Side-chain replacements in a minibinder against a group II truncated hemoglobin

Target, a group II truncated hemoglobin from Hyphomicrobiales: MAMNSLYAQLGGEHVVRELVEVFYDIVENEPEGHALKMLHLRGHGIAHSRIEQFNFLTGFFGGPKLYAEKHGHSNVRKMHEHVEINSEARDAWLNCMTMALDRVNVGTAVKNEIMRHFRVVAHNLQNQE

Starting minibinder, 94 residues: MTKEEREERIRNIAERFPGPFRESVEEFLEVLSSGSISEESEDELDGVMAAILKEYRKRFGKKSIFELSDEEFEEFERMFFKYVFMALQFGPNN

A model of the two together, with the target as the first chain:
């Protein structure tokens, strides 16, 4: 069986939905997520982020591009406005995502590949300090 | 940085991402490489890439990615990965 995309390898929509739900449950309710919870208070809140992250991750993993609607009237917002991305927030994000992937039980090989991509993004932020 | 080194750096940006998202990044980088930096180009990109192009235009105007100084290119890379991380963390419309 061909392994075409991370989305297919993960198990598709229901697994990505579960991943995002578990991730944000950790952010809201567990000590590991506290720094991220505080960042969300400066935005539209966690309920909004659950929707937006699901849309983005679905496309990022190779599923439908829900975040890339071509309406000509899409409201693309300034994502970084007044949000500080420091090493603490970056590390908390990676840790919470690892915890979420473990809890949704996506198999070690798929988890490692996903986290490799996420660490690349995080590594390139490191030079902002 | 030589032109060849910058070309390699640009290629490596896209190669780090999984399939369909890599395609979105490649399209964005083609816009920057070609110098077709405009509101029309912004409207034709996906939402995350459009947001990055908007910020690129604010900081660098219509300079192609090859016309950036080395310092401006490093600033571009930091900005690019910050926006991708923000999309990973909050989604593209937060």

The site was mostly helical, with a hydrophobic patch formed by target Phe56, Phe60, Trp93, Phe118, Val121 and Leu125. The binder laid helix 5 across this patch, while its loop residues Phe17 and Pro18 met target Phe60, and its Asp46 and Val48 reached target Tyr67. The structures and all effects on binding described here were computed, not measured. Each mutant was compared with its parent, meaning the best design up to that point.

1. Predicted binding by the F90M mutant resembled that of the parent. In helix 5, methionine lay against target Leu39 and His40 as phenylalanine had, reached Val83, and added a hydrogen bond from its backbone to target Ser49. Either hydrophobic side chain apparently served, and Phe90 stayed.

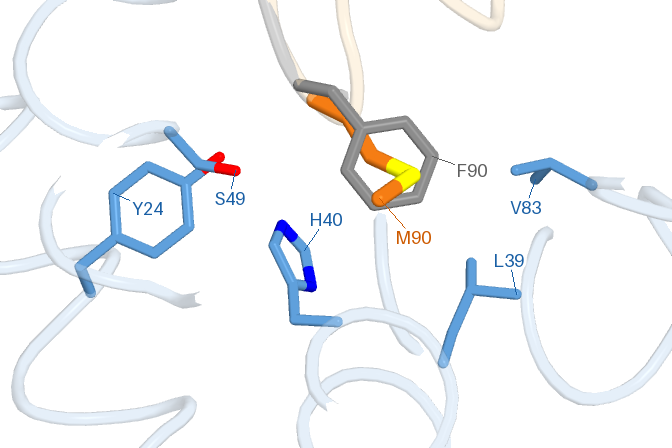
F90M near target Leu39, His40, Ser49 and Val83, with the old side chain gray, the new one orange and target residues blue. Here and below, any dashes link polar atoms that lie close in one sampled model; the text follows the consensus of the predictions, so the two can differ.

2. According to the structural model, D46I left binding essentially unaffected. The loop aspartate had hydrogen-bonded to target Tyr67, whereas isoleucine made only nonpolar contact with Tyr67 and Ala68. The extra packing may have offset the lost bond, and the replacement was not kept.

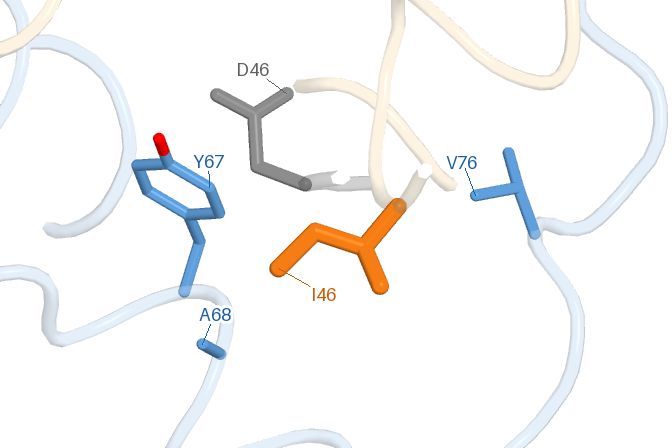
D46I beside target Tyr67, Ala68 and Val76.

3. With P20L, G47E and N93S together, the target was expected to be held about equally tightly. Leu20 in helix 2 touched target Gly62 as proline had, and Glu47 in helix 4 formed a salt bridge with target Arg77. Binder Ser93 also met Arg77 but lacked the asparagine's hydrogen bonds to target His48 and Glu52. Gains and losses may have cancelled, and the parent was unchanged.

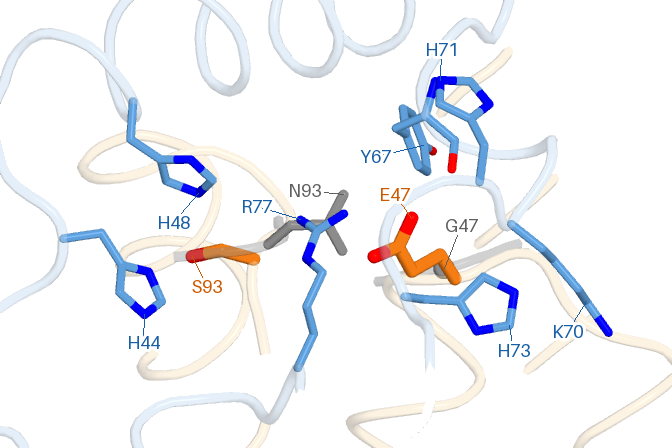
N93S and G47E among target His44, His48, Tyr67 and Arg77.

4. Computed binding by the K82Y mutant surpassed that of the parent. Lysine in helix 5 had simply rested on target Leu125. Tyrosine preserved that contact and hydrogen-bonded to the backbone of target Val83, presumably because its rigid ring placed the hydroxyl within reach. This mutant became the parent.

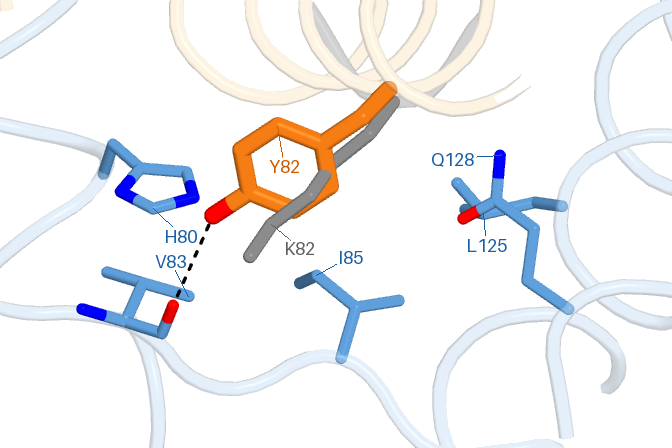
K82Y with target Val83, Ile85 and Leu125.

5. In the model, combining G47F, M86S and P92N decreased binding. Binder Phe47 gained packing against target Tyr67 and Val76, but the short Ser86 lost most of methionine's hydrophobic contact with target Met79, Val83 and Ile85. Binder Asn92 also gave up proline's contact with target Glu52. The loss at position 86 was a plausible cause, though it was not tested alone, and the set was dropped.

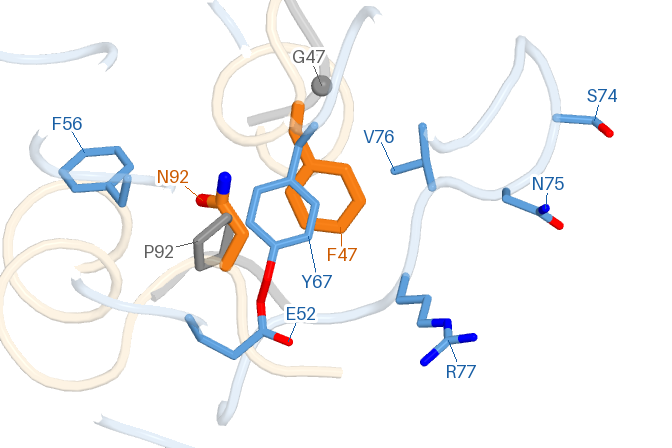
P92N and G47F near target Glu52, Phe56, Tyr67 and Val76.

6. Adopting Y82F was predicted to loosen the hold on the target. Phenylalanine still leaned on target Leu125 but could not hydrogen-bond to the Val83 backbone. Because only the hydroxyl was removed, this suggested that tyrosine's advantage came from that bond more than from its ring. Tyr82 remained in the parent.

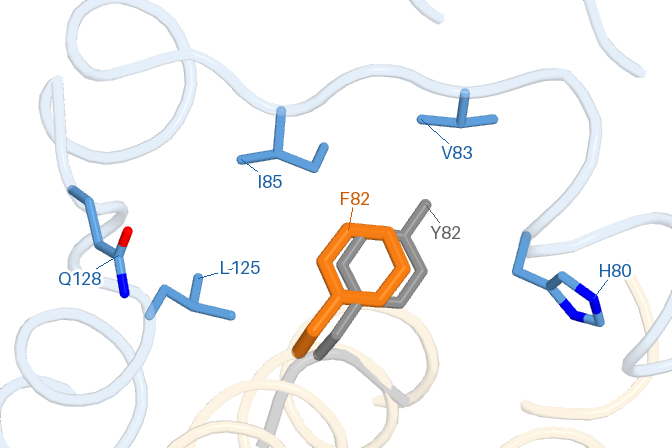
Y82F with target Val83, Ile85 and Leu125.

7. Modelled binding by the F17L mutant trailed that of the parent. The loop phenylalanine had spanned target Phe60 and Val121, a gap the smaller leucine may have filled poorly. The mutant could not be placed reliably on the target, so its contacts were unknown, and Phe17 was retained.

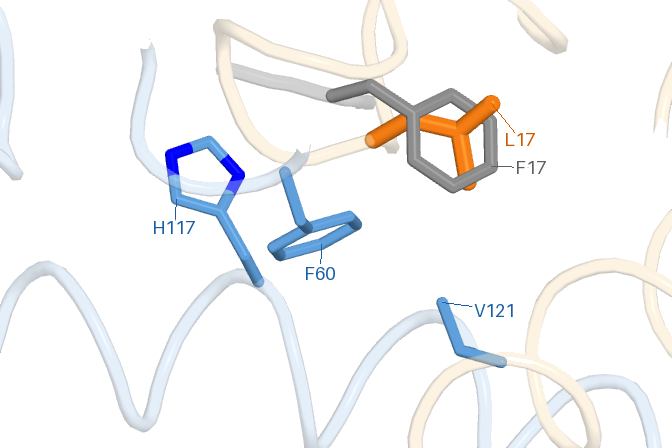
F17L laid onto the parent's pose, near target Phe60, His117 and Val121.

8. The structural model indicated that Q89M increased binding. Glutamine in helix 5 had touched target Trp93, with its backbone hydrogen-bonded to Tyr24. Methionine kept both interactions, extended to target Leu36, Ile85 and Ala89, and added a backbone hydrogen bond to His40. A flexible nonpolar chain probably suited this greasy pocket better than an amide did, and Q89M was carried forward.

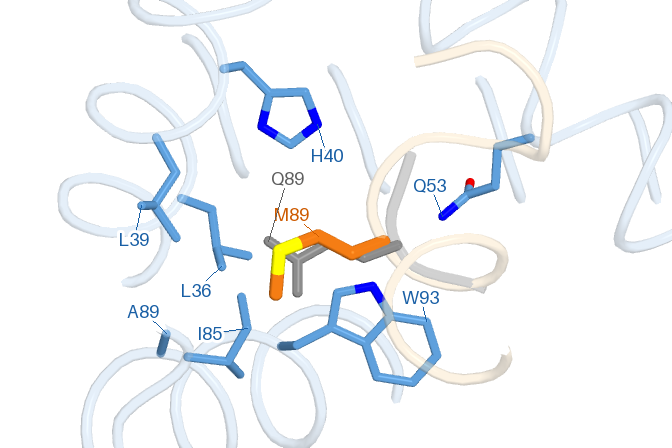
Q89M among target Leu36, His40, Ile85, Ala89 and Trp93.

9. With F81Q, the target was expected to be held far more weakly. Phe81 in helix 5 had covered target Val121 and Asn124, and polar glutamine was probably a poor substitute for that broad hydrophobic face. No dependable bound arrangement emerged to confirm this, and the replacement was discarded.

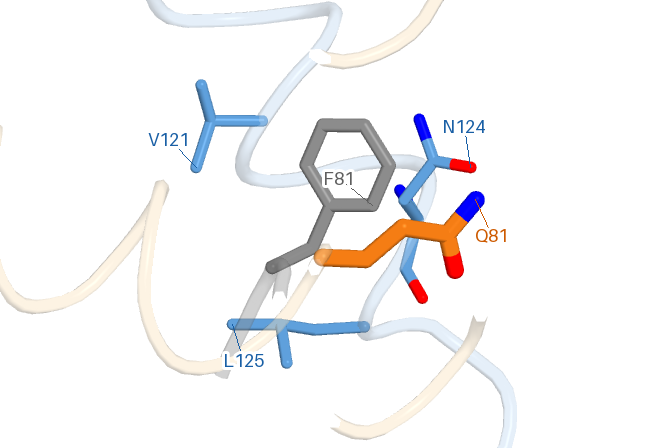
F81Q superimposed on the parent's pose, beside target Val121, Asn124 and Leu125.

10. Predicted binding by the P18L mutant fell far behind that of the parent. Proline had nestled against target Leu6, Phe60 and His117, whereas the mutant's placement was uncertain. Since leucine is also hydrophobic, proline's compact shape or its restraint on the loop backbone was the likelier requirement. Pro18 stayed.

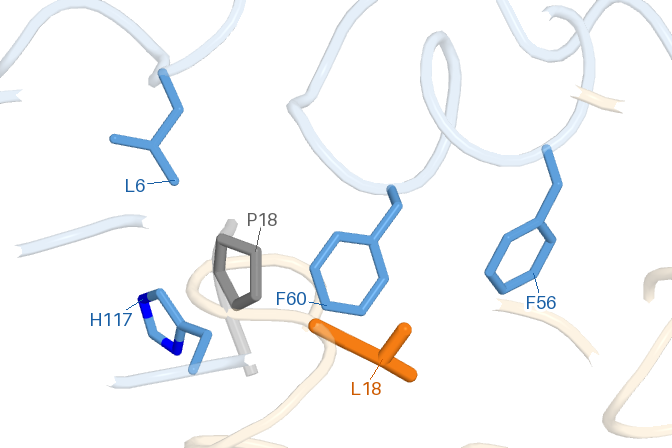
P18L laid onto the parent's pose, with target Leu6, Phe60 and His117.

11. According to the model, P92Y made little difference to binding. This loop proline had contacted target Glu52, Phe56 and Tyr67. Tyrosine met target Val76 instead, and binder Asn93 lost its hydrogen bonds to target His48 and Glu52. The contacts did not explain why these losses were tolerated, and the parent stood.

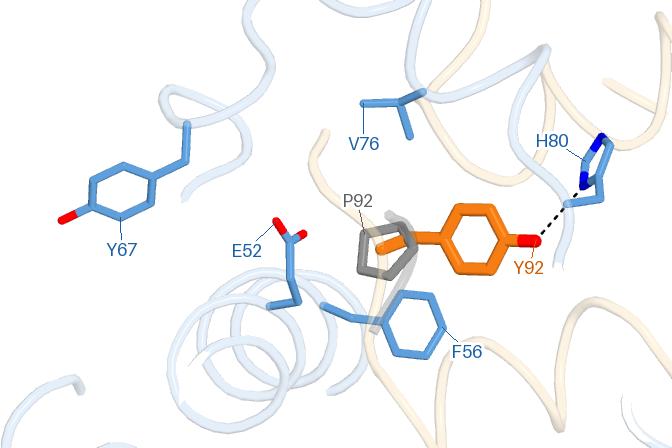
P92Y near target Glu52, Phe56, Tyr67 and Val76.

12. Taking R16N, F81Y and A87Y together was predicted to tighten the hold on the target. Asn16 in helix 1 preserved arginine's backbone hydrogen bond to target His117 and its contact with Val120, but lost the bond to Asn124. In helix 5, Tyr81 added target Leu125 to the old ring's contacts as binder Tyr82 let go of it, and Tyr87 reached beyond target Phe56 to Val76. Broader aromatic packing may have helped, although no single replacement could be credited. All three entered the parent.

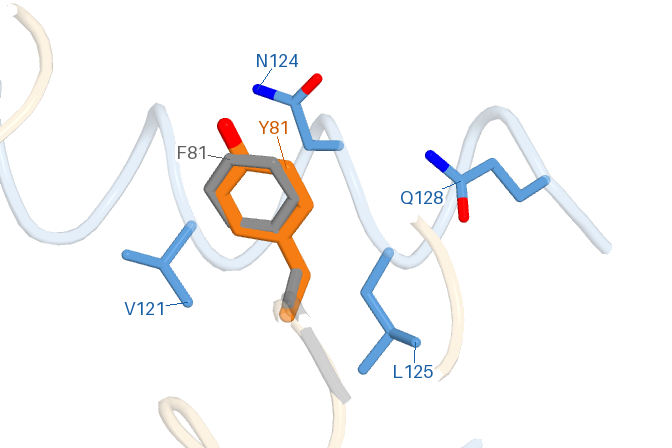
F81Y beside target Val121, Asn124, Leu125 and Gln128.

13. Computed binding by the L88V mutant was weaker than the parent's. Valine in helix 5 retained the backbone hydrogen bond to target Gln53 and contact with Phe56, Trp93 and Phe118, but no longer reached Val121. Binder Met89 also lost its bond to target His40. The shorter, beta-branched side chain seemed to underfill the pocket, and Leu88 was kept.

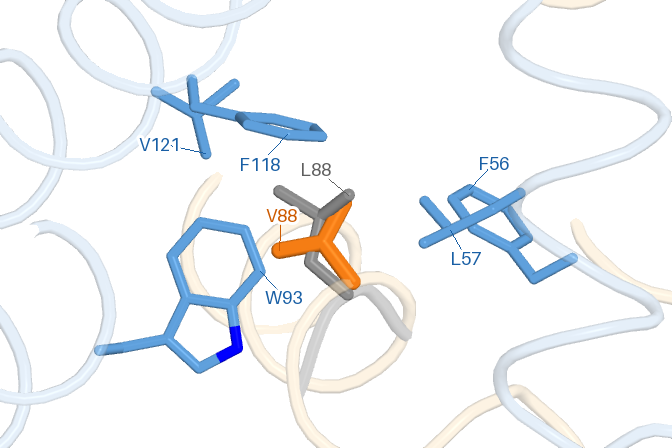
L88V among target Phe56, Trp93, Phe118 and Val121.

14. In the structural model, E42D left binding about the same. Neither acidic side chain made lasting contact with the target from this helix 3 position, so shortening it presumably had little to disturb. Glu42 remained.

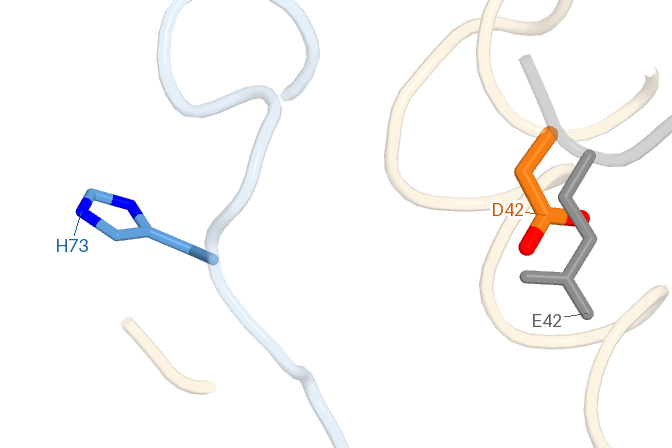
E42D with target His73.

15. With Y82K, the target was expected to be held more tightly. Restoring the starting lysine gave up tyrosine's contact with target Ile85, but this time lysine also hydrogen-bonded to the Val83 backbone. Elsewhere, the backbones of binder Asp43 and Leu45 bonded to target Lys70 and that of Gly47 to the backbone of target Ala68, while binder Tyr87 left target Val76. The contrast with mutant 4 suggested that the intervening replacements had changed which donor fitted best. Lys82 was carried forward.

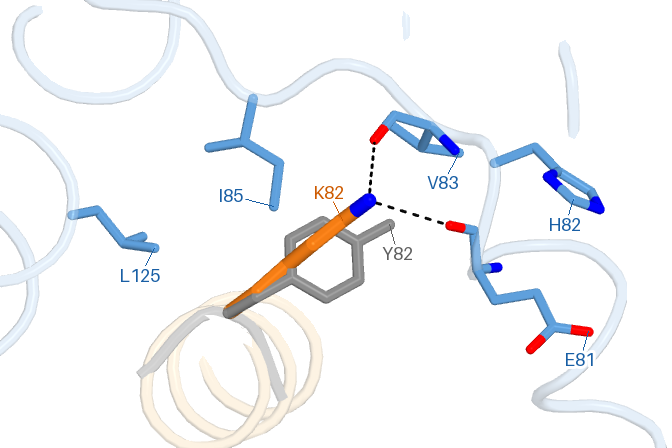
Y82K near target Glu81, Val83, Ile85 and Leu125.

16. Modelled binding by the P18S mutant trailed that of the parent. Serine only grazed target Phe60 and lost proline's contacts with Leu6 and His117, while binder Asn16 lost its backbone bond to target His117. As with P18L, the loop appeared to depend on proline's shape and rigidity, and Pro18 was retained.

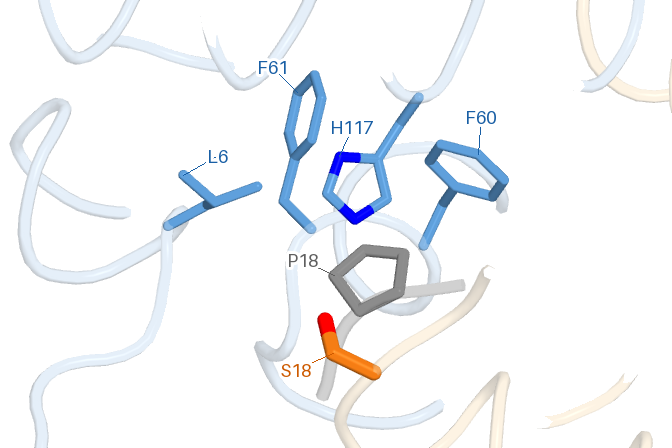
P18S beside target Leu6, Phe60, Phe61 and His117.

17. According to the model, R78L had no clear effect on binding. Arginine in helix 5 had touched target Gln128 and made a backbone hydrogen bond to it. Leucine kept the contact and exchanged the bond for packing against target Leu125, apparently an even trade. It was not adopted.

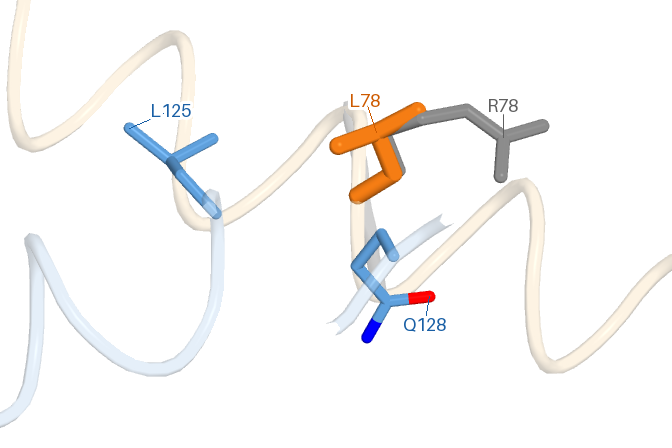
R78L with target Leu125 and Gln128.

The best design overall was mutant 15, which differed from the start by R16N, F81Y, A87Y and Q89M. It was predicted to bind far better than the start, with a confidently modelled interface.

Final sequence: MTKEEREERIRNIAENFPGPFRESVEEFLEVLSSGSISEESEDELDGVMAAILKEYRKRFGKKSIFELSDEEFEEFERMFYKYVFMYLMFGPNN

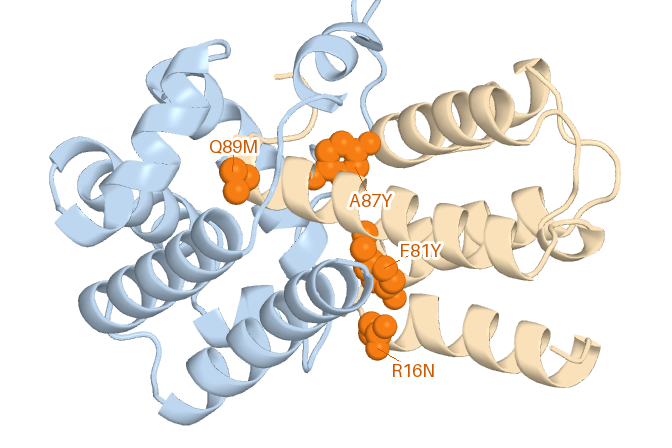
The whole final complex, with the target pale blue, the binder pale orange and side chains that differ from the start as orange spheres.

The predictions favored a binder whose helix 5 filled the target's hydrophobic patch. That meant an aromatic ring at binder position 81 over target Val121, leucine at 88 among the target's aromatic residues, and methionine at 89 beside target Leu36 and Trp93. Binder Phe85 and Met86 also lined this face, although the former was never varied and the latter only in combination. Asn16 and Tyr87 were supported only as a set with Tyr81. At binder position 82, the preference was for a side chain that hydrogen-bonded to the target Val83 backbone, either tyrosine or lysine depending on the surrounding sequence. Outside helix 5, the predictions favored Phe17 and Pro18 against target Phe60.

The changes to avoid, on these predictions, were replacing binder Pro18, shrinking Phe17 or Leu88, putting glutamine at 81 and removing the hydrogen-bond donor at 82. Binder positions 42, 46, 78, 90 and 92 each tolerated the single replacement tried there, without a clear predicted gain.